The target was a DsrE/DsrF-like family protein from Archaea.

Target sequence: MTNLLLVLSKDPYTTEIPNLVLDIGLNARTKKGSGVSLYLVEDGVTAARKSEFGNKLLDAKKKGIRILADDKAVQSRGLDGNLIPGVEIKEISALLDHIVEDNTKVAWF

Starting minibinder sequence: SLAARMMRRLRALYPRVKRLTLVRRGGKLIVVVLVHVDPNATGDDDDPNADYAHIIYNTNVDDGTDLDDVLKDFLDFAAIVLDAMQ

Predicted complex (target, then binder):
């Protein structure tokens, strides 16, 4: 079983890339039954803000996608307390650990 | 070479594939593919300001590894991402 790691660095309010990344993750869940993680870094952490886009992430989470966010990116943007429920806040070392795992494949946007 | 085979197979199905780099080091094979995010771009587009997605395939290889199996596994993985981007 291949685990897919989707890394998102782009703000959903300036580009359509986050919508594309969600589509990839949902297709991977449906088509292959793959374990899918969405890892938010840099401006990508704004995708998990309580908002209309954040509601899309909630729906993805209900469909089995793990959502993780870089702790420093969240803190530096003042997003503590304003994220959708269920986002796993991690230090960057967790992302590096995911990348080096043999069964994890990565797509970085 | 394996990199050339991978690139030929990808470009035939996904014109947006820009570049493929393959590195073998320390019992690992790492393949990085750059893909244009713009659905209308092709791999021949050299715009330095283009948005790229990076697809990273990482697997273990040794003397007993069948590279045809690696090619198949790589293509199966790449399709998960690239089919959704079409």
């Amino acid at each position: 079983m291949t685990n897919l790691l989707l890394v998102l660095s782009k703000d959903p309010y300036t580009t359509e890339i986050p919508n594309l990344v969600l589509d990839i993750g949902l297709n991977a869940r449906t088509k292959k039954g793959s374990g899918v993680s969405l890892y938010l870094v840099e401006d990508g952490v704004t995708a998990a803000r309580k908002s209309e886009f954040g509601n899309k992430l909630l729906d993805a989470k209900k469909k089995g996608i793990r959502i993780l966010a870089d702790d420093k990116a969240v803190q530096s943007r003042g997003l503590d307390g304003n994220l959708i429920p269920g986002v796993e806040i991690k230090e960057i070392s967790a992302l590096l650990d995911h990348i080096v795992e043999d069964n994890t494949k990565v797509a970085w946007f | 070479s394996l990199a050339a085979r991978m690139m030929r197979r990808l470009r035939a199905l996904y014109p947006r594939v820009k570049r493929l780099t393959l590195v073998r080091r320390g019992g690992k094979l790492i393949v990085v593919v750059l893909v244009h995010v713009d659905p209308n771009a092709t791999g021949d587009d050299d715009d330095p300001n283009a948005d790229y997605a990076h697809i990273i395939y990482n697997t273990n290889v040794d003397d007993g590894t069948d590279l045809d199996d690696v090619l198949k596994d790589f293509l199966d993985f790449a399709a998960i991402v690239l089919d959704a981007m079409q």

All the structures and binding outcomes described here were computed, and none was measured.

Trial 1 changed Lys28 to Arg in the binder's second strand. Judged against the starting design, which served as the first reference, the variant's predicted hold on the target was neither firmer nor looser. Both side chains are long and positively charged, and each formed a salt bridge with the target's Asp102. Lys28 was kept.

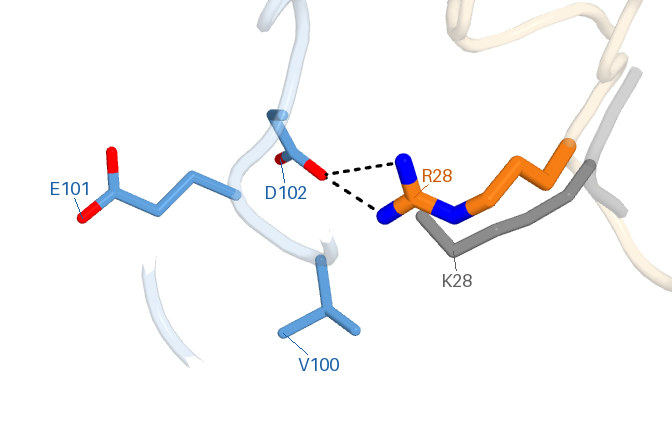
Lys28 to Arg near the target's Val100, Glu101 and Asp102, with the old side chain in gray, the new one in orange and target residues in blue. Only one of the repeated predictions is pictured each time, with dashes for its possible hydrogen bonds; the text follows the consensus of the predictions, so the two can differ.

Trial 2 changed Asp73 to Ser in the binder's second helix, and the modelled grip neither tightened nor loosened. The aspartate had only grazed the target's Lys105, and the shorter serine made no lasting contact, so there was apparently little to lose in this design. Asp73 stayed.

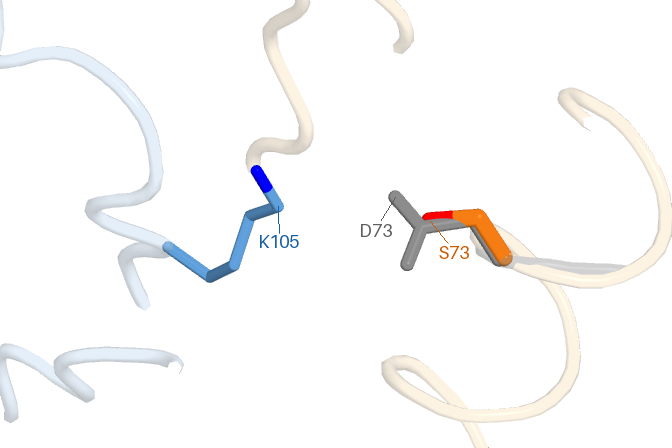
Asp73 to Ser beside the target's Lys105.

Trial 3, Ile56 to Phe in the binder's third strand, gave a variant predicted to bind as well as the reference. Either residue made a backbone hydrogen bond with the target's Val106 and rested its side chain against that valine. An aromatic ring seemed to supply this hydrophobic contact as readily as a branched chain. Ile56 was retained.

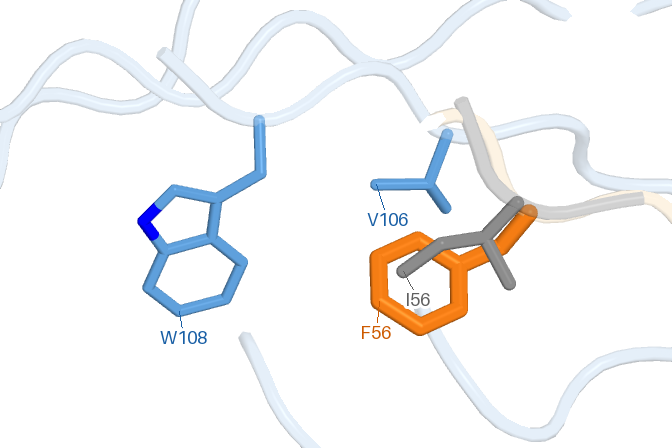
Ile56 to Phe with the target's Val106 and Trp108.

Trial 4 changed Val81 to Ile in the binder's second helix, leaving the computed hold about as firm as before. Valine lay against the target's Ile24 and Ala107, and isoleucine, one carbon larger, also reached Leu4. This nonpolar patch appeared to have room for the extra carbon without rewarding it, and Val81 stayed.

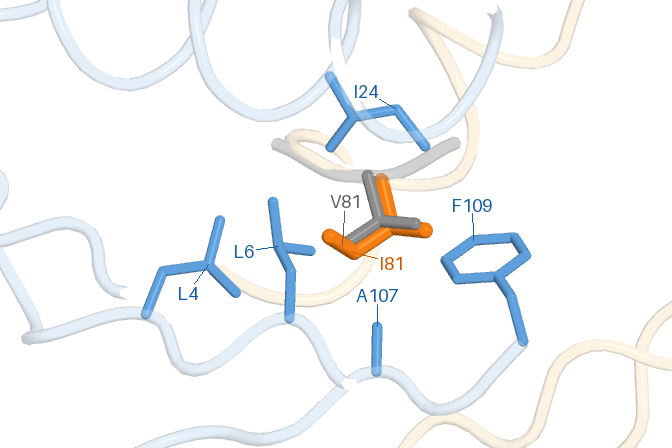
Val81 to Ile among the target's Leu4, Ile24 and Ala107.

Trial 5 changed Phe77 to Val in the same helix, and the predicted grip loosened. The ring had leaned on the target's Lys105, a residue whose charge sits at the end of a long hydrocarbon stem. The variant could not be placed reliably on the target, so its contacts were unknown, although valine was plausibly too small to replace the ring. The substitution was dropped.

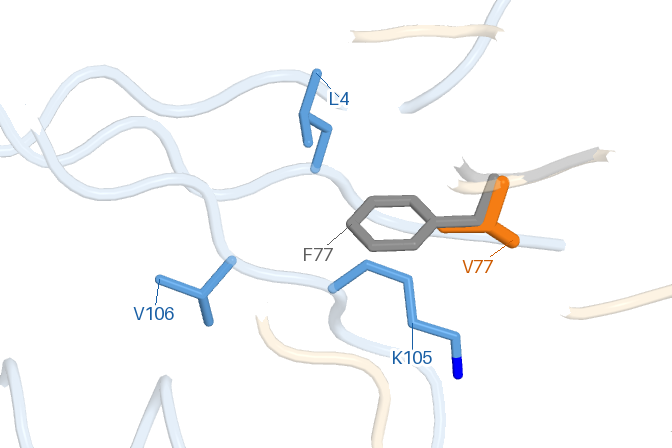
Phe77 to Val near the target's Leu4, Lys105 and Val106.

Trial 6, Val81 to Leu, produced a weaker predicted binder than the reference. Valine's contacts with the target's Ile24 and Ala107 could not be compared with leucine's, because no dependable bound arrangement emerged. Isoleucine has the same size as leucine and had been tolerated, which pointed to shape: valine and isoleucine branch next to the backbone, whereas leucine branches one carbon farther out. Val81 was kept.

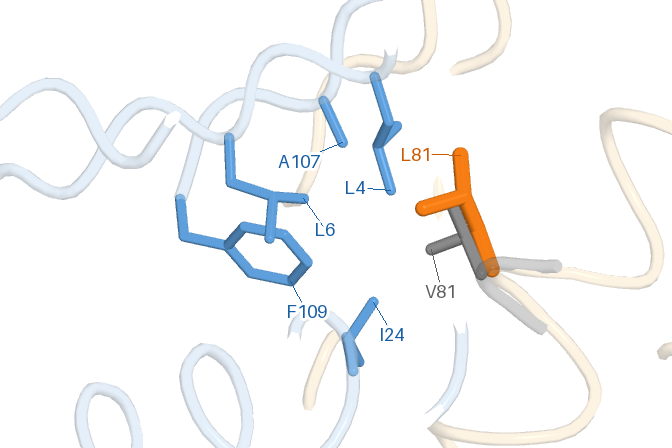
Val81 to Leu among the target's Leu4, Ile24 and Ala107.

Trial 7 changed Ala53 to Ser in the binder's third strand, and the modelled hold was looser than the reference's. Both residues sat against the target's Phe109. Elsewhere, the binder's Asp51 gained a salt bridge with target Lys10 and the binder's Phe77 reached target Leu4, but these additions did not compensate. Placing a polar hydroxyl against a nonpolar ring may have cost it favorable contact with water. Ala53 remained.

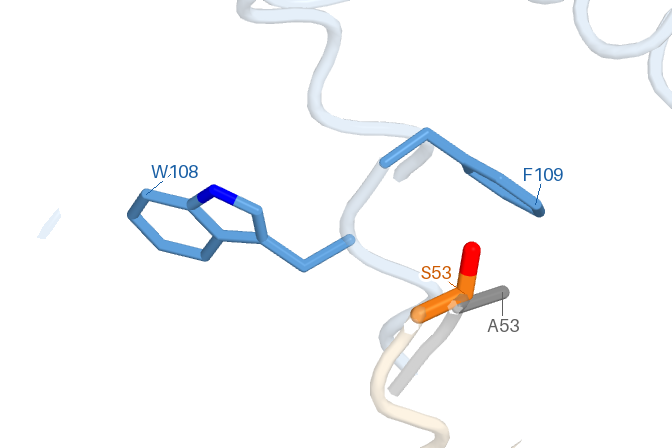
Ala53 to Ser beside the target's Trp108 and Phe109.

Trial 8 changed Ala84 to Arg in the binder's second helix, and the predicted grip tightened greatly. Alanine had touched only the target's Ile24. Arginine kept that contact, extended along the target's Asn27 and formed a salt bridge with its Asp23. The long stem and charged tip probably suited a helical surface where nonpolar and acidic residues lie side by side. This variant became the reference.

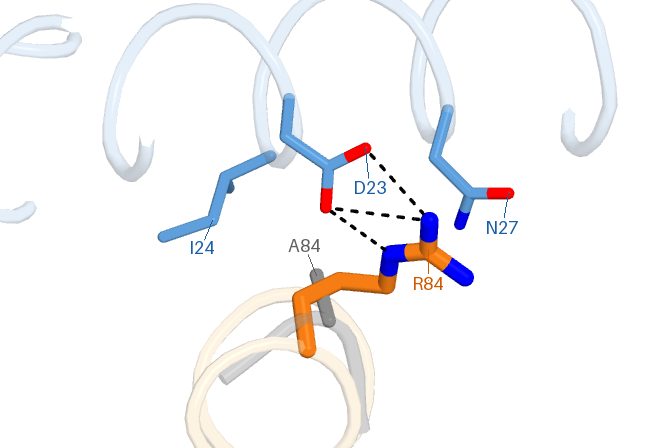
Ala84 to Arg with the target's Asp23, Ile24 and Asn27.

Trial 9 changed the binder's Ile56 to Gln, and the variant was predicted to bind more weakly than the new reference. The backbone hydrogen bond with the target's Val106 survived, but the side-chain packing against it disappeared. Together with the tolerance of phenylalanine, this suggested that the position needed a hydrophobic side chain in addition to its backbone pairing. Ile56 stayed.

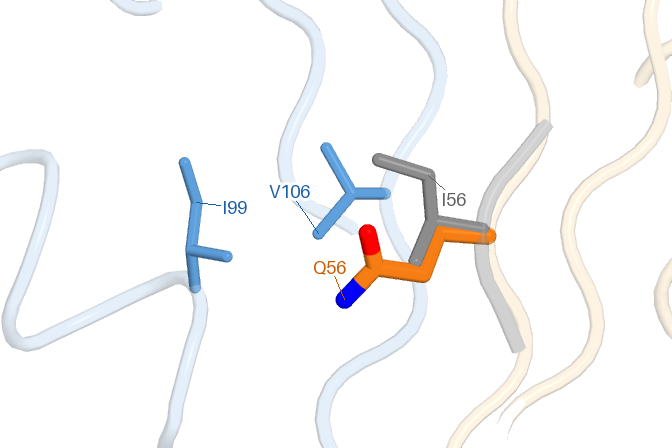
Ile56 to Gln near the target's Ile99 and Val106.

Trial 10 changed Ile55 to Leu in the binder's third strand. Judged against the reference, the computed hold was firmer. Both residues merely brushed the target's Val106 and Ala107, and the new contacts arose on the binder's second helix, where Phe77 met target Val106 and Ile80 met target Ala28. Leucine may have acted indirectly, letting that helix settle more snugly. It joined Arg84 in the reference.

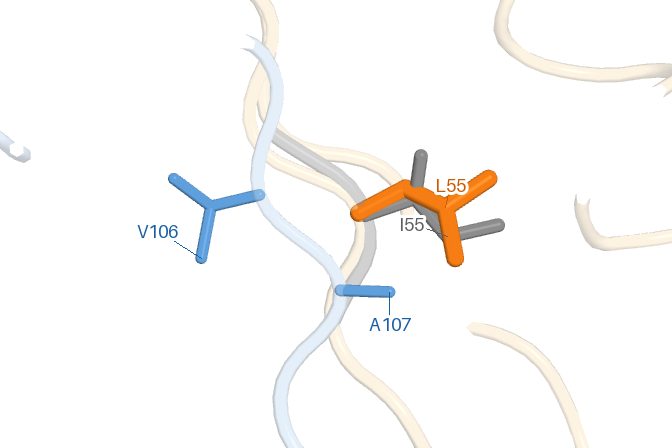
Ile55 to Leu beside the target's Val106 and Ala107.

Trial 11 changed Leu22 to Gln in the binder's first strand, and the expected grip was essentially unchanged. Neither residue was in sustained contact with the target, which probably explained why added polarity mattered so little here. Leu22 was kept.

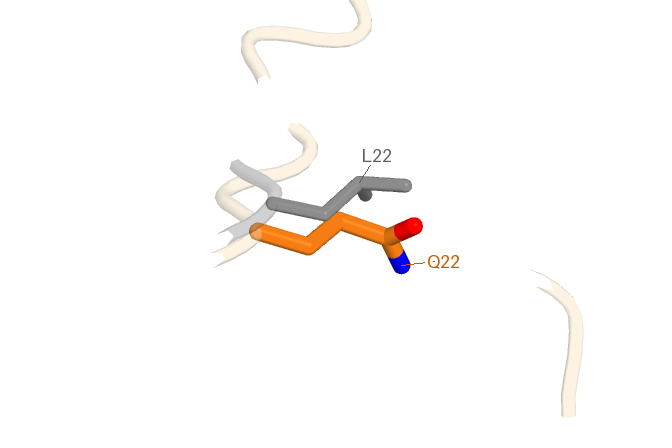
Leu22 to Gln, with no target residue near enough to draw.

Trial 12, Phe77 to Asp in the binder's second helix, gave a far weaker predicted binder. In the reference, the ring lay across the target's Leu4, Lys105 and Val106. Aspartate kept only Lys105 and formed a salt bridge with it, while the binder's Asp73 lost the bridge it had by then made to that lysine. Closer contact between binder Leu55 and target Ala107 did not make up the difference. The variant seemed to have traded one salt bridge for another while giving up a broad nonpolar contact, and Phe77 stayed.

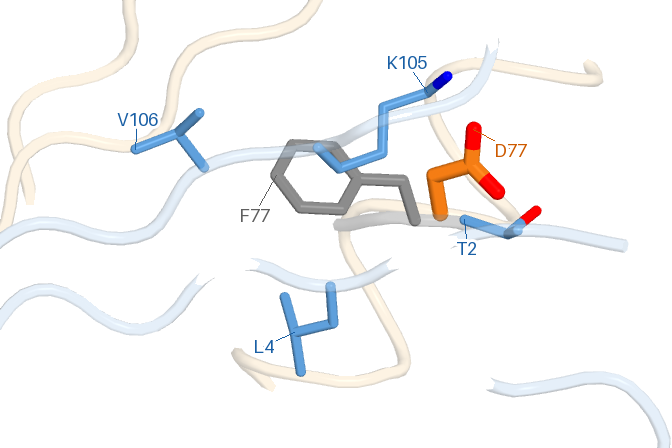
Phe77 to Asp near the target's Leu4, Lys105 and Val106.

Trial 13 changed Asn60 to Glu in the binder's third strand, and the modelled hold was neither firmer nor looser. In this comparison asparagine only skimmed the target's Asn103, whereas glutamate lay against the target's Asp102, bringing two negative charges together. The added contact and the repulsion may have offset each other. Asn60 was retained.

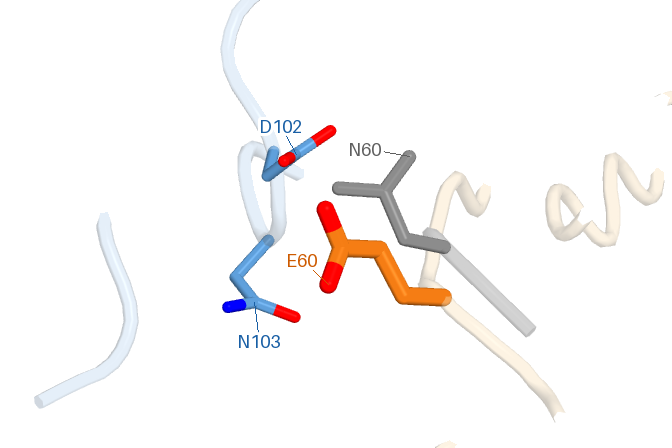
Asn60 to Glu beside the target's Asp102 and Asn103.

Trial 14 changed Arg16 to Gln in a binder loop, and the predicted grip tightened. The substitution removed a positive charge, but neither residue touched the target consistently, so the contacts did not explain the gain. Gln16 was carried into the reference alongside Leu55 and Arg84.

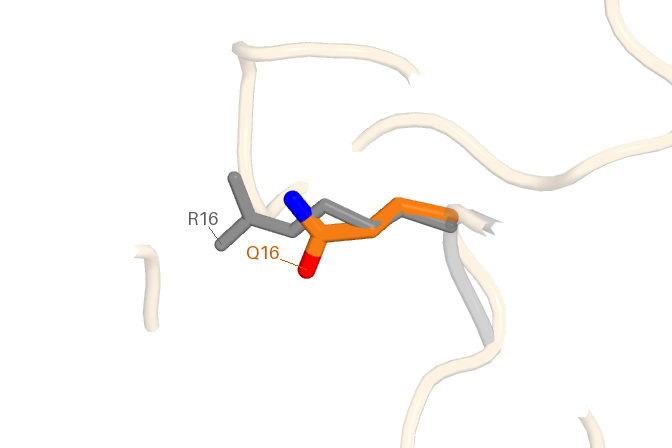
Arg16 to Gln, with no target residue close enough to show.

Trial 15 changed the binder's Arg84 to Lys, giving an equally effective predicted binder. Like arginine, lysine formed a salt bridge with the target's Asp23 and lay along its Ile24 and Asn27. The advantage over alanine therefore seemed to come from length and positive charge, which the two share. Arg84 stayed.

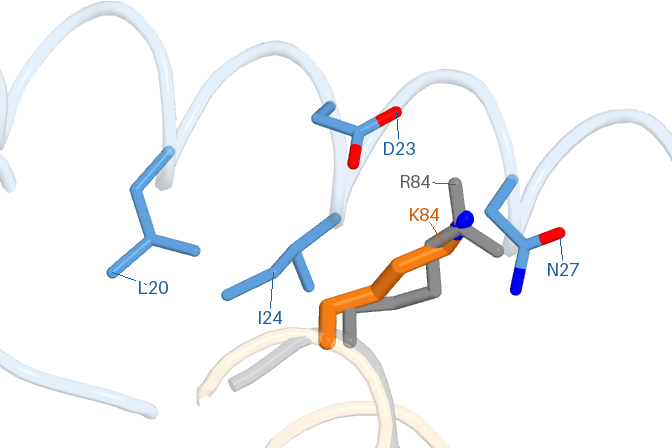
Arg84 to Lys with the target's Leu20, Asp23, Ile24 and Asn27.

Trial 16 changed Thr59 to Val in the binder's third strand, and the computed hold roughly matched the reference's. Threonine had made a hydrogen bond to the target's Asn103. Valine, similar in shape but lacking the hydroxyl, made only glancing contact with that residue and target Lys105. The bond apparently contributed little, perhaps because water could replace it. Thr59 was kept.

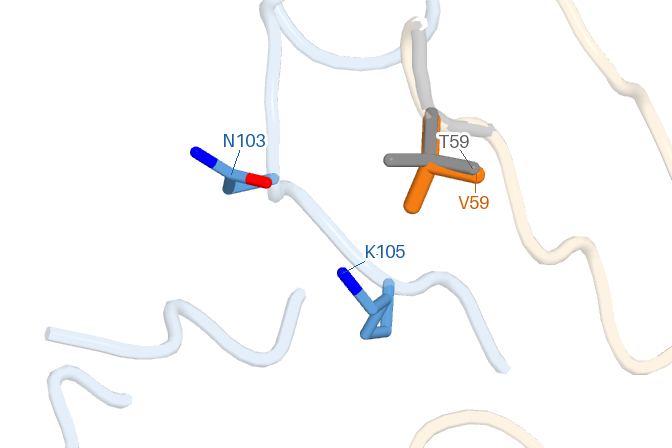
Thr59 to Val near the target's Asn103 and Lys105.

Trial 17 changed His54 to Tyr in the same strand, and the predicted grip neither tightened nor loosened. Both residues paired with the target's Trp108 through a hydrogen bond between backbones, which uses no side-chain atoms and so was plausibly indifferent to the exchange of rings. His54 remained.

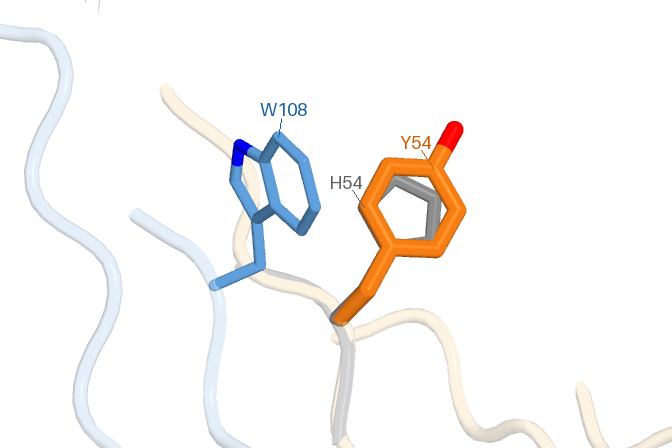
His54 to Tyr beside the target's Trp108.

Trial 18 repeated Lys28 to Arg, now in the updated reference, and the variant was again predicted to bind about equally well. Arginine preserved the salt bridge with the target's Asp102 and added a hydrogen bond to the backbone of target Val100, with no evident benefit. Lys28 stayed.

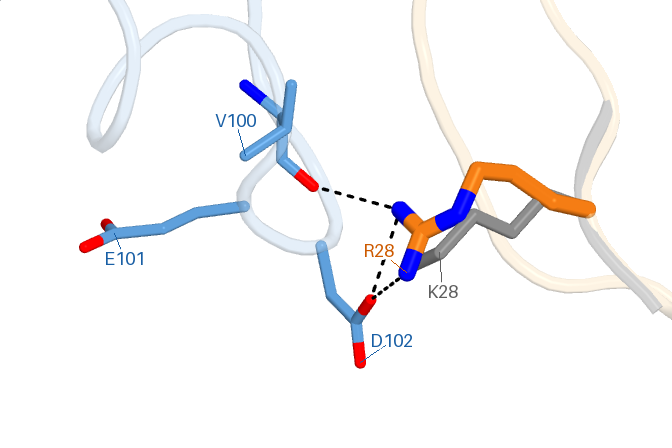
Lys28 to Arg with the target's Val100, Glu101 and Asp102.

The best design of the series combined Arg16 to Gln, Ile55 to Leu and Ala84 to Arg. It was predicted to bind far more strongly than the starting design, and its interface was modelled with confidence.

Final sequence: SLAARMMRRLRALYPQVKRLTLVRRGGKLIVVVLVHVDPNATGDDDDPNADYAHLIYNTNVDDGTDLDDVLKDFLDFAAIVLDRMQ

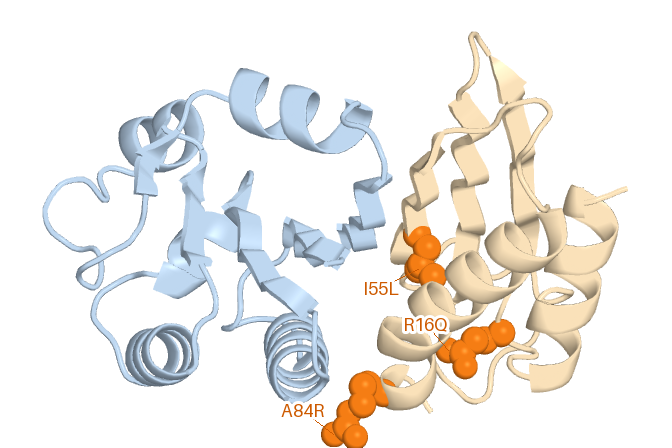
The whole final complex, with the target in pale blue, the binder in pale orange and the side chains that differ from the start as orange spheres.

Taken together, the predictions favored a binder that paired its third strand with the target's strand from Asn103 to Trp108, through the backbones of binder residues 54, 56 and 58. Along that binder strand they preferred alanine at 53 against target Phe109, leucine at 55, and a hydrophobic side chain at 56 against target Val106. On the binder's second helix they favored a large nonpolar ring at 77 over target Leu4, Lys105 and Val106, valine or isoleucine at 81 against target Ile24 and Ala107, and a long, positively charged side chain at 84 reaching target Asp23, the site of the largest predicted gain. Away from the interface, they preferred glutamine to arginine at 16 for reasons that remained unclear.

Binder positions 22, 28, 54, 59, 60 and 73 tolerated the substitutions tried. What the predictions argued against was a polar side chain at 53 or 56, a small or acidic one at 77, and leucine at 81.